An aspartate on a β-strand is the landmark of this site on a lipoprotein from Sphingomonadaceae. Aliphatic residues flank it, while neighbouring strands and loops supply further acids, lysines and a glutamine. The binder is a nanobody (VHH) of 126 residues. Every structure and every effect on binding described here is computed, not measured.

Target sequence: MRRLMILALMLVSCSPGGRFDATEWKNADFTGRARANMLPDFLQRHRLKGMARAEVVNFLGEPTATDKWDGADMVYVLGNDGTYFPIDNEWLLIDLDQHNRVVSFKQVKD

Starting nanobody: QVQLVESGGGLVQAGGSLRLSCAVSGRTSRIYAVGWFRQAPGKEREFVAGIRWKDGTTYVADSAKGRFTISRDNAKNSVYLQMDSLKPEDTALYYCAALKSLLNDDVEDPDGYAYWGQGTQVTVSS

Predicted complex (target, then binder):
């Protein structure tokens, strides 16, 4: 029972925010939270650390054009921050190493 | 892009001294810290010392405290590791690395460093 339940939970266990879909990610409306909600599934199903820049773009599209996060190599707006009056946004920040692969990433609220 | 080139390694007797140099070139505006790491055969890469690029705050691993000093020459964009009272257990390949700002400010964690040099060998004979 416990072993079968663990296996069943792993097989049925989905990300709380829904399954990642590259088309939905790329078409997301940033006044909502579509990207923020599917990011956990993306991170669970893919190892972002070590991923080549080109493969990141293949999944997530071109980075968000902004100068807000000067220190990051790739920036993706994820949507609003989920508060009652969402003036601010949530972001995925990515740094690349000398081989153009993800060395670190962080999800932040502005 | 940033490049790092180590020099100054060599063979030295126990109790001796060496000074390692790390020449840092390229776009240095995004550097948060430069760190020295070392790796002996069959061992994990370990932190030795680091220096924050802008304010010069230094970090030294417990194994090296009192013996090793890290410094920076801003005019030359070079970082130095002065190693005194060397022991055979200091024998390793020594790497210089650069940490980018904002996403990871853990100076001691090698996994966050974006740029690495080729390494310079330090061998301490007994």
């Amino acid at each position: 029972m416990r072993r079968l339940m663990i296996l069943a939970l792993m097989l049925v266990s989905c990300s709380p925010g829904g399954r990642f879909d590259a088309t939905e990610w790329k078409n997301a409306d940033f006044t909502g939270r579509a990207r923020a909600n599917m990011l956990p599934d993306f991170l669970q199903r893919h190892r972002l650390k070590g991923m080549a820049r080109a493969e990141v773009v293949n999944f997530l599209g071109e980075p968000t054009a902004t100068d807000k996060w000067d220190g990051a190599d790739m920036v993706y707006v994820l949507g609003n921050d989920g508060t009652y009056f969402p003036i601010d946004n949530e972001w995925l920040l990515i740094d690349l190493d000398q081989h153009n692969r993800v060395v670190s990433f962080k999800q932040v609220k502005d | 892009q940033v490049q790092l080139v180590e020099s100054g390694g060599g063979l030295v007797q126990a109790g001796g001294s060496l000074r390692l140099s790390c020449a840092v070139s390229g776009r240095t505006s995004r550097i948060y810290a430069v760190g020295w790491f070392r790796q002996a055969p069959g061992k994990e890469r370990e932190f030795v010392a680091g220096i924050r690029w802008k304010d010069g705050t230094t970090y030294v691993a417990d194994s090296a405290k009192g013996r090793f000093t890290i410094s920076r020459d801003n005019a030359k964009n070079s970082v130095y590791l002065q190693m005194d009272s060397l022991k055979p257990e200091d024998t390793a390949l020594y790497y210089c690395a650069a940490l980018k700002s904002l996403l990871n400010d853990d100076v001691e964690d090698p996994d966050g460093y974006a740029y690495w040099g080729q390494g310079t060998q330090v061998t301490v004979s007994s």

Numbering runs sequentially along each chain and follows no antibody scheme. In the starting model, the binder's Arg30 in CDR1 and Lys100 in CDR3 reach the acidic patch formed by the target's Asp73 and Asp95. The end of CDR3 runs past the target's Gln98, and the backbone of framework residue Trp116 hydrogen-bonds to that glutamine. Each variant is made from the running best, initially the starting design, and compared with it.

The first variant combines A114S and Y115W in CDR3. Ala114 packs against the target's Asp97 and makes a backbone-to-backbone hydrogen bond with Gln98, on which Tyr115 rests. Relative to the running best, predicted binding deteriorates sharply, and no reliable pose emerges. Both side chains grow, so either could crowd the backbone pairing.

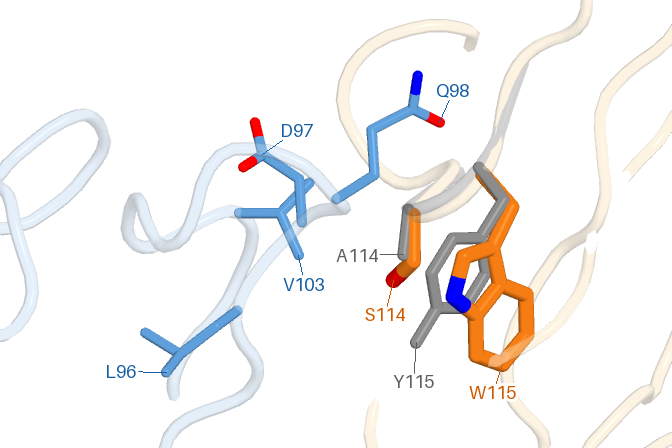
A114S and Y115W near the target's Asp97 and Gln98, with old side chains gray, new ones orange and target residues blue. Here and below, any dashes link polar atoms that lie close in one sampled model; the text counts only contacts that most of the models share.

A114L alone puts a branched hydrocarbon in place of the methyl group touching the target's Asp97. With the running best as the baseline, it greatly lowers predicted affinity. The complex cannot be modelled with confidence. Where two backbones approach closely enough to hydrogen-bond, there may be no room for leucine.

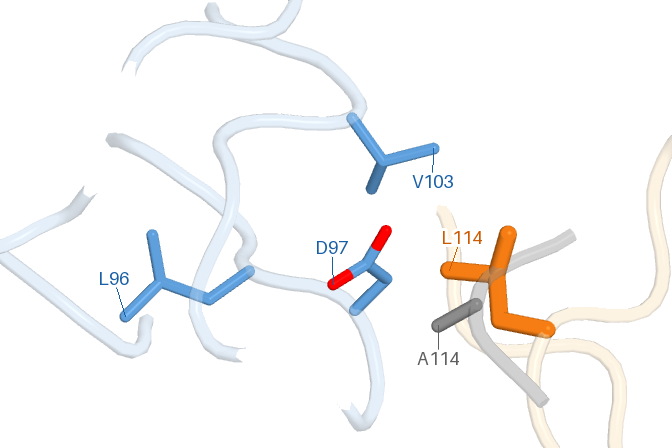
A114L beside the target's Leu96, Asp97 and Val103.

A114R offers the target's Asp97 a positive charge in place of the same methyl group. If the binder takes it on, engagement is expected to be severely impaired. No dependable pose forms, which suggests that a complementary charge cannot make up for added bulk here.

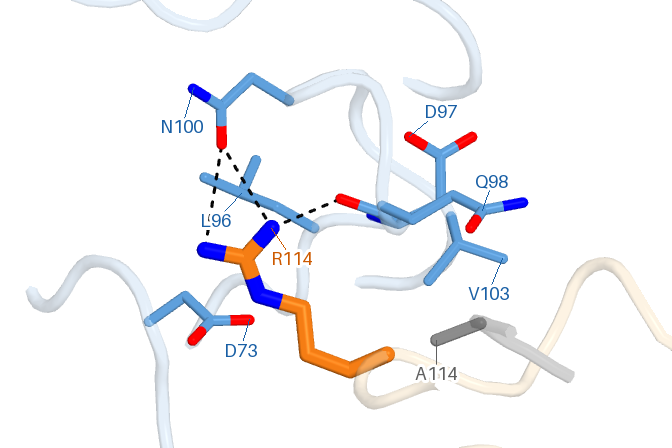
A114R among target residues including Asp73, Asp97 and Gln98.

D111E lengthens an acidic CDR3 residue whose backbone hydrogen-bonds to the target's Lys49. The mutation leaves predicted affinity about where it was and is not kept. Glu111 only grazes the target's Lys49 and Val103, so the original hydrogen bond appears to be dispensable.

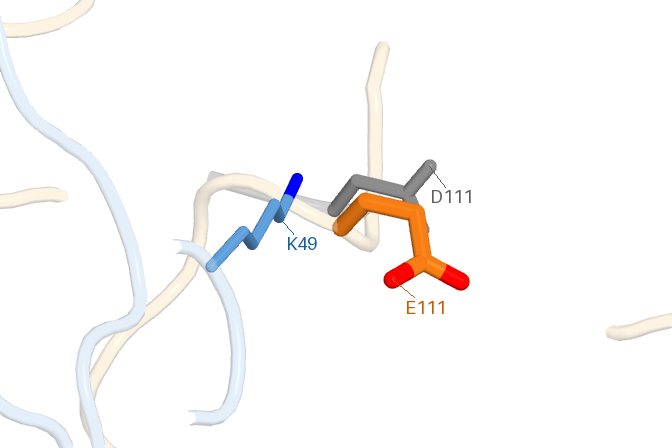
D111E near the target's Lys49.

R30L, K100A and A114S come together. Arg30 forms salt bridges with the target's Asp73 and Asp95 and hydrogen-bonds to the Gly71 backbone. Lys100 pairs with Asp73, packs on Asp95 and hydrogen-bonds to the Leu96 backbone, while Ala114 lies against Asp97. The trio seems, in the model, to diminish affinity drastically, leaving no credible pose. Stripping positive charge from an acidic site is a plausible cause, but the serine could be just as responsible.

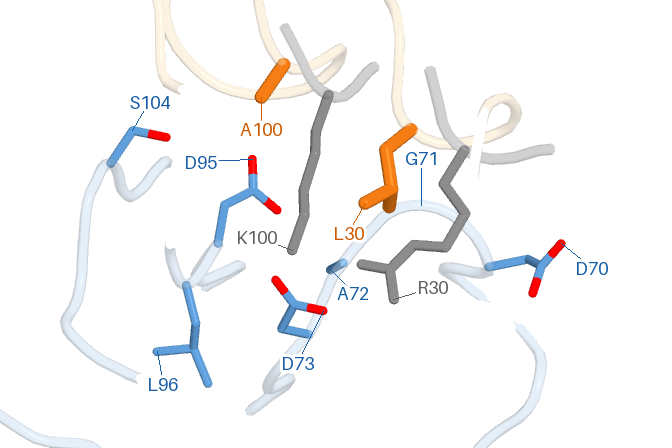
R30L and K100A by the target's Gly71, Asp73 and Asp95.

K100L, L103Y and D111G alter Lys100 at the acidic patch, Asp111 at the target's Lys49, and Leu103, which packs on the target's Leu93, Ile94, Asp95 and Ser104. Against the running best, predicted binding persists roughly unchanged, and the variant is set aside. Leu100 still touches Asp95, Tyr103 retains only Ser104, and Gly111 makes little contact. Meanwhile the binder's Leu102 moves from the target's Gly71 onto Leu93 and Asp95, and its Arg27 gains a salt bridge with Asp70. These gains may offset the losses.

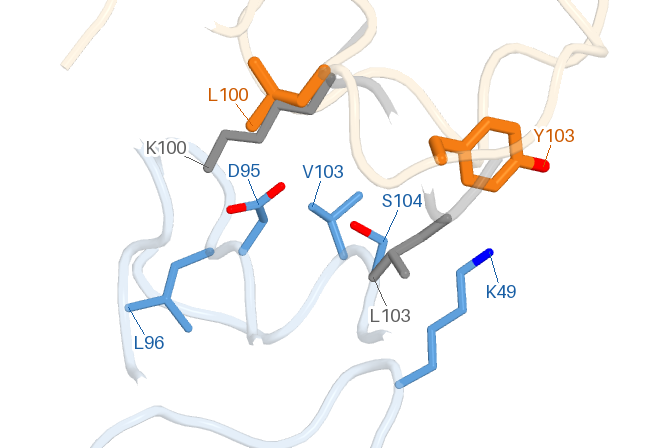
L103Y and K100L near the target's Asp95, Leu96 and Ser104, with the old binder laid onto the new pose.

A114Y and Y115F change the alanine against the target's Asp97 and the tyrosine against Gln98. Taking the running best as the baseline, they cut predicted affinity steeply, and the pose becomes uncertain. Phenylalanine merely omits a hydroxyl, so the new ring at 114 is the likelier culprit, given the single substitutions there.

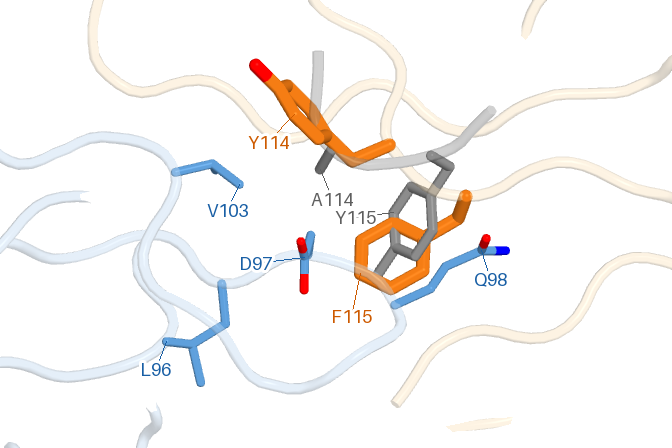
A114Y and Y115F beside the target's Asp97 and Gln98.

L99K and L102P replace CDR3's Leu99, which has no steady target contact, and Leu102, which packs on the target's Gly71. With both in place, engagement is predicted to be impaired, and the model settles on no trustworthy pose. Proline restricts the backbone and lysine adds charge at a hydrophobic position, so either might reshape the loop.

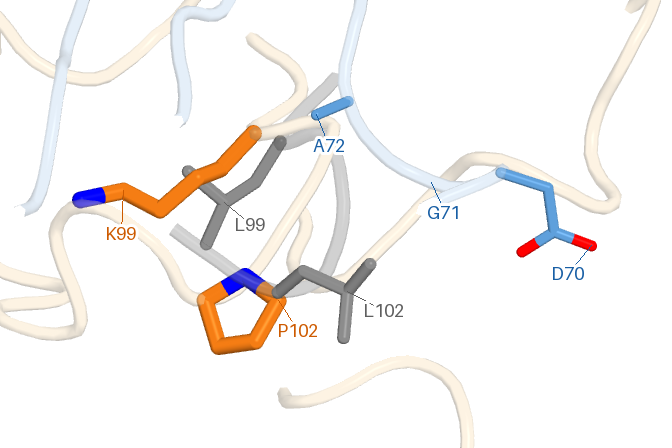
L102P and L99K with the target's Asp70, Gly71 and Ala72.

R30K, D111Q and A114S alter the binder's contacts with the acidic patch, Lys49 and Asp97, respectively. These mutations badly compromise predicted affinity, and no convincing complex results. Each looks conservative, and their effects cannot be separated here, although serine at 114 is a recurring suspect.

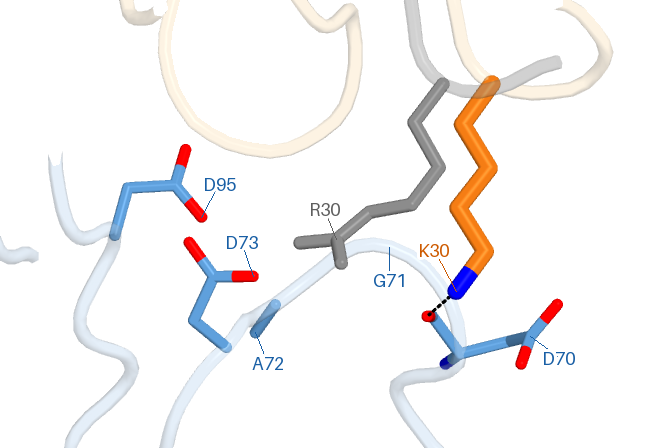
R30K near the target's Gly71, Asp73 and Asp95.

S101D and G112N change CDR3 residues at the fringe of the interface: Ser101 brushes the target's Gly71 and Asp95, and Gly112 brushes Val103. The pair seems to enhance affinity in the model and becomes the running best. Asn112 hydrogen-bonds to the target's Lys49, a natural partner for an amide oxygen. The binder's Leu102 leaves Gly71 for Leu93, Ile94 and Asp95, while its Leu103 gives up Leu93 and its Arg30 loses Asp73. The new bond and the repacking may outweigh the like charge that Asp101 brings close to Asp95, though neither mutation can be credited alone.

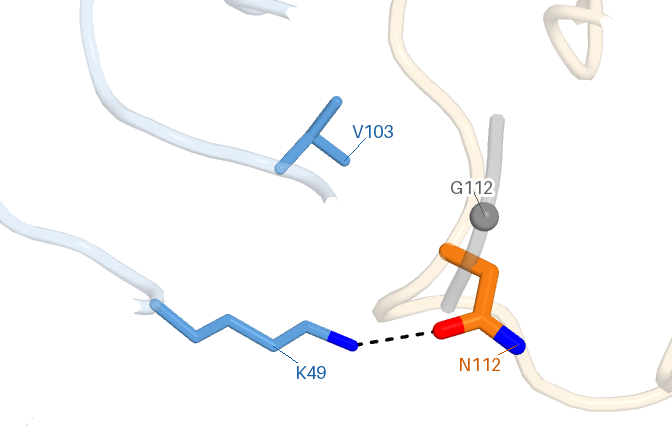
G112N beside the target's Lys49 and Val103.

K100Q, L102I and N112L act on Lys100 at the target's Asp73, on Asn112 at Lys49, and on Leu102, now spread over Leu93 to Asp95 and Ser104 to Lys106. Compared with the running best, modelled binding deteriorates severely, with no reliable pose. Glutamine cannot make the salt bridge, leucine lacks the amide, and isoleucine branches closer to the backbone. Any of these could matter.

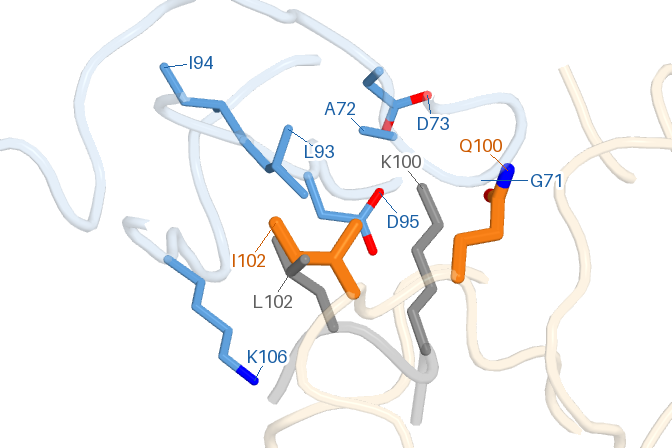
L102I and K100Q near the target's Asp73, Leu93, Ile94 and Asp95.

R30K now appears alone. Arg30 packs on the target's Gly71, hydrogen-bonds to its backbone and forms a salt bridge with Asp95. From the running best's baseline, the mutation lowers predicted affinity. Lys30 still touches Gly71, but it bonds to the Asp70 backbone instead and loses the salt bridge. The binder's Leu103 gains contact with the target's Lys106, and its Asp101 no longer sits close to Asp95, evidently too little compensation. Arginine's longer, forked end can probably span backbone and carboxylate together as lysine cannot.

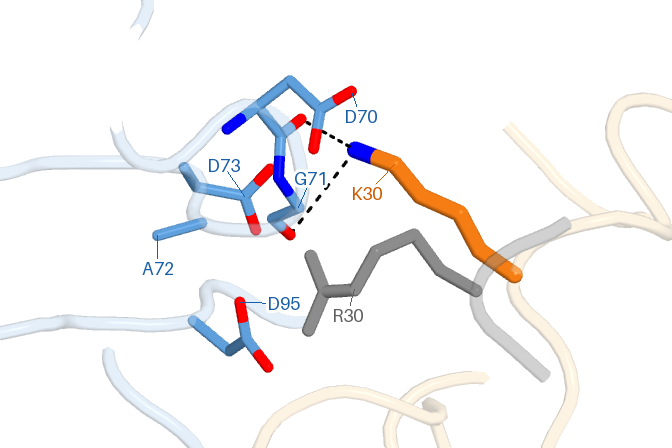
R30K with the target's Asp70, Gly71 and Asp95.

R30K, K100R and N112D exchange the basic residues facing the target's Asp95 and Asp73 and make the partner of Lys49 acidic. Should the binder adopt them, its predicted engagement is heavily impaired. No pose is dependable, although the charges look complementary on paper. R30K presumably contributes, but the shares of the others are unknown.

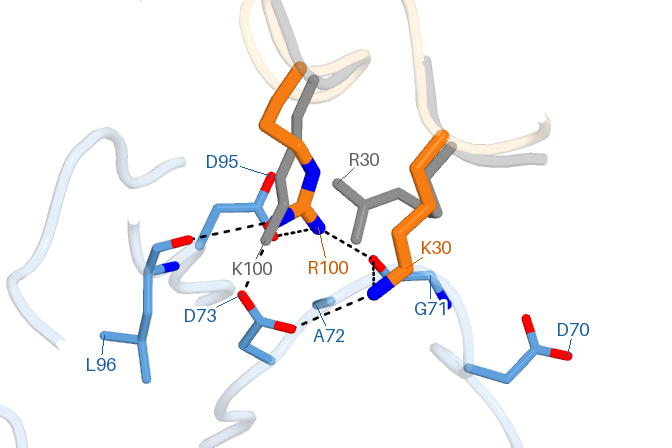
K100R and R30K at the target's Asp73, Asp95 and Leu96.

R27K, D101P and L103A follow. Arg27 in CDR1 has no steady target contact, Asp101 sits near the like-charged Asp95 of the target, and Leu103 packs on Ser104. The mutations boost predicted affinity and are carried forward. Lys27 also lacks a steady contact, Pro101 skims Gly71 and Asp95, Ala103 hardly reaches Ser104, and the binder's Leu102 releases Lys106. Since packing shrinks, the benefit may come from relieved repulsion or a stiffer loop, but no variant isolates either.

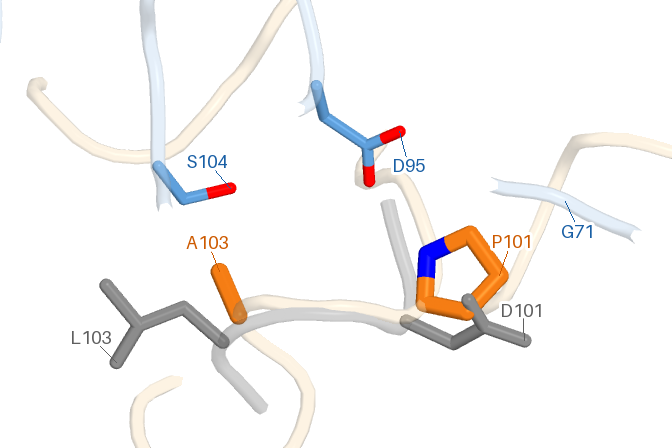
L103A and D101P near the target's Gly71, Asp95 and Ser104.

A114S, on its own, adds just a hydroxyl to the alanine that touches the target's Asp97 and pairs with the Gln98 backbone. It appears to diminish modelled affinity greatly, and the pose is again unresolved. Even this small addition may be too bulky or too polar for the spot, which could suffice to explain the earlier variants containing it.

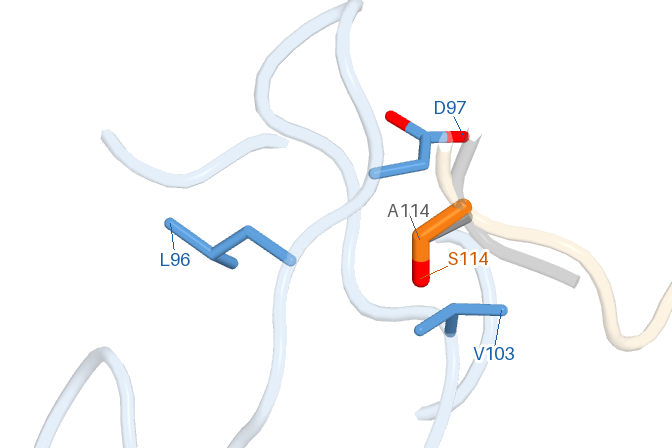
A114S beside the target's Leu96, Asp97 and Val103.

L102H is paired with V107L in CDR3. Leu102 packs on the target's Leu93, Ile94, Asp95 and Ser104, and its backbone hydrogen-bonds to Asp95. Val107 has no steady target contact. Relative to the running best, computed binding falls steeply, without a credible pose. A polar ring probably suits this surface poorly, though Leu107 might also disturb the loop.

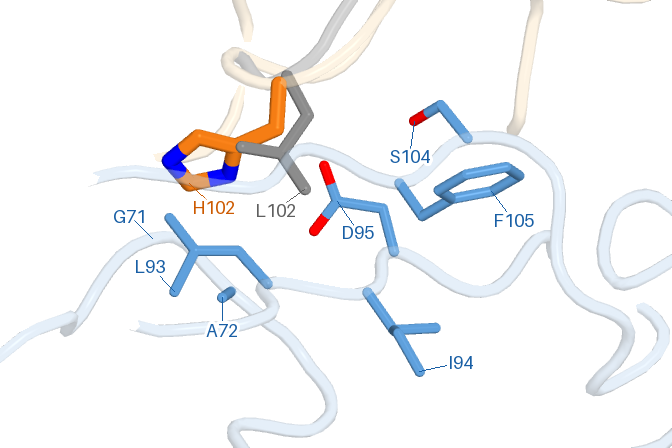
L102H against the target's Leu93, Ile94, Asp95 and Ser104.

D111S and A114G shorten Asp111, now only lightly touching the target's Lys49 and Val103, and Ala114, still against Asp97. With the running best as the baseline, they lower predicted affinity. Ser111 hydrogen-bonds to Lys49 through both backbone and side chain. Gly114 keeps the Gln98 backbone bond but loses Asp97, which the binder's Tyr115 picks up. The contacts do not readily explain the decline, though glycine may leave the backbone too flexible.

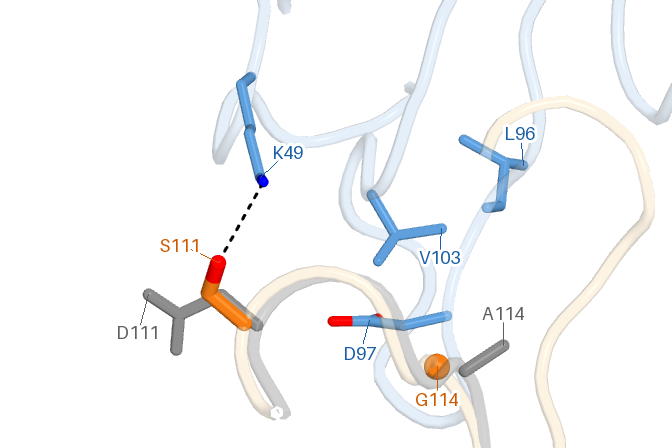
A114G and D111S near the target's Lys49, Asp97 and Val103.

Y113V trims a CDR3 tyrosine that makes only glancing contact with the target's Val103. If the binder takes it on, engagement is expected to be enhanced, and this variant becomes the running best. Val113 just grazes Asp97 and Val103. The binder's Leu102 regains the target's Lys106, while its Ala114 stops packing on Asp97. Direct contacts explain little, but a β-branched residue may favor an extended backbone beside the pairing with Gln98.

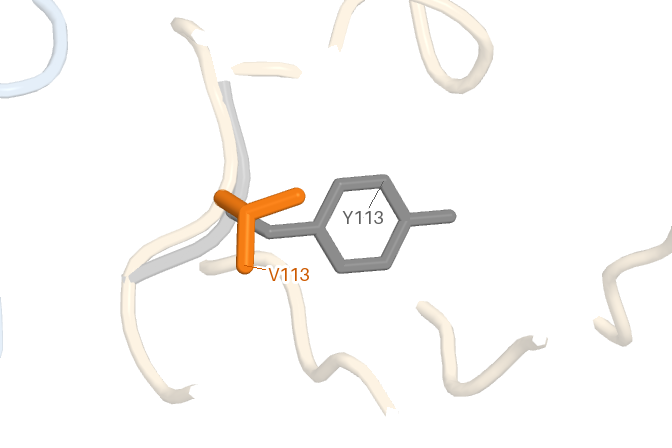
Y113V, with no target residue close enough to be drawn.

L102Y enlarges the leucine that covers the target's Leu93, Ile94, Asp95, Ser104 and Lys106. The mutation strongly compromises predicted affinity. Tyr102 reaches Phe105 but loses Ile94 and the backbone hydrogen bond to Asp95, and the binder's Asn104 no longer bonds to the target's Lys106. The ring seems to keep the loop from seating closely, in keeping with a need for leucine's particular shape.

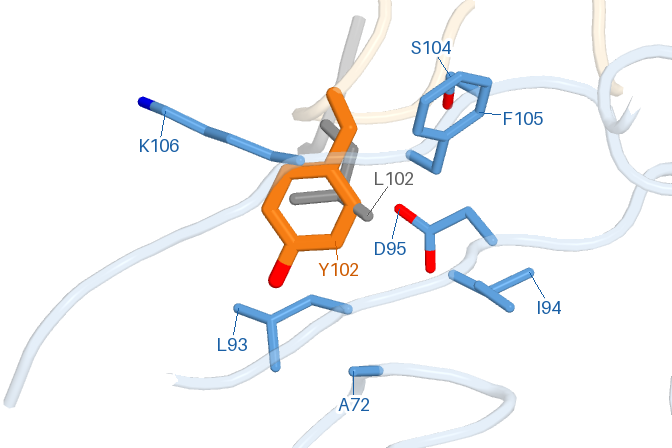
L102Y over the target's Leu93 to Asp95 and Ser104 to Lys106.

The best design overall is therefore the Y113V variant, which differs from the start by R27K, S101P, L103A, G112N and Y113V. It is predicted to bind far better than the starting nanobody, and its interface is modelled with confidence.

Final nanobody: QVQLVESGGGLVQAGGSLRLSCAVSGKTSRIYAVGWFRQAPGKEREFVAGIRWKDGTTYVADSAKGRFTISRDNAKNSVYLQMDSLKPEDTALYYCAALKPLANDDVEDPDNVAYWGQGTQVTVSS

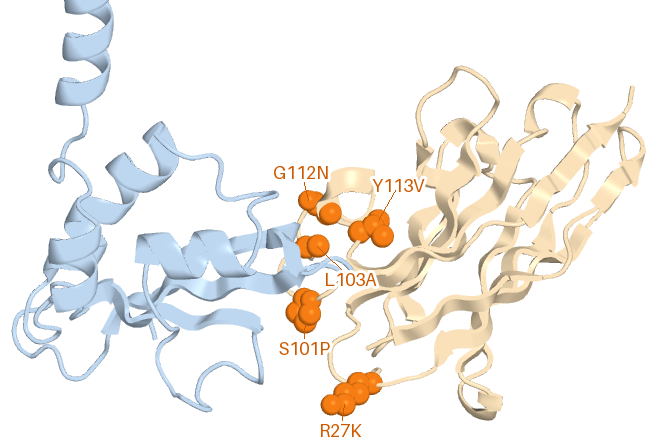
The final complex, with the target pale blue, the binder pale orange and side chains that differ from the start as orange spheres.

For this target, the predictions favor arginine at binder position 30, linking Asp95 to the backbone of Asp70 and Gly71, and leucine at 102, lying across Leu93 to Asp95, Ser104 and Lys106. They favor alanine at 114, whose backbone pairs with the target's Gln98, supported by the binder's Tyr115 and Trp116. Lys100 supplies a salt bridge to the target's Asp73, although one rearranged variant manages without it. At the edges, the binder's Asn104 and Asn112 offer neutral hydrogen-bond partners to the target's Lys106 and Lys49. Compact residues suit positions 101, 103 and 113, though only valine at 113 is tested alone, and position 111 is comparatively tolerant.

The same predictions argue against anything larger than alanine at 114, against tyrosine and probably other rings at 102, and against lysine as a stand-in for arginine at 30. Glycine at 114 and an acid at 101, next to the target's Asp95, are doubtful on weaker evidence. Close backbone fit appears to count for more here than added side-chain bulk.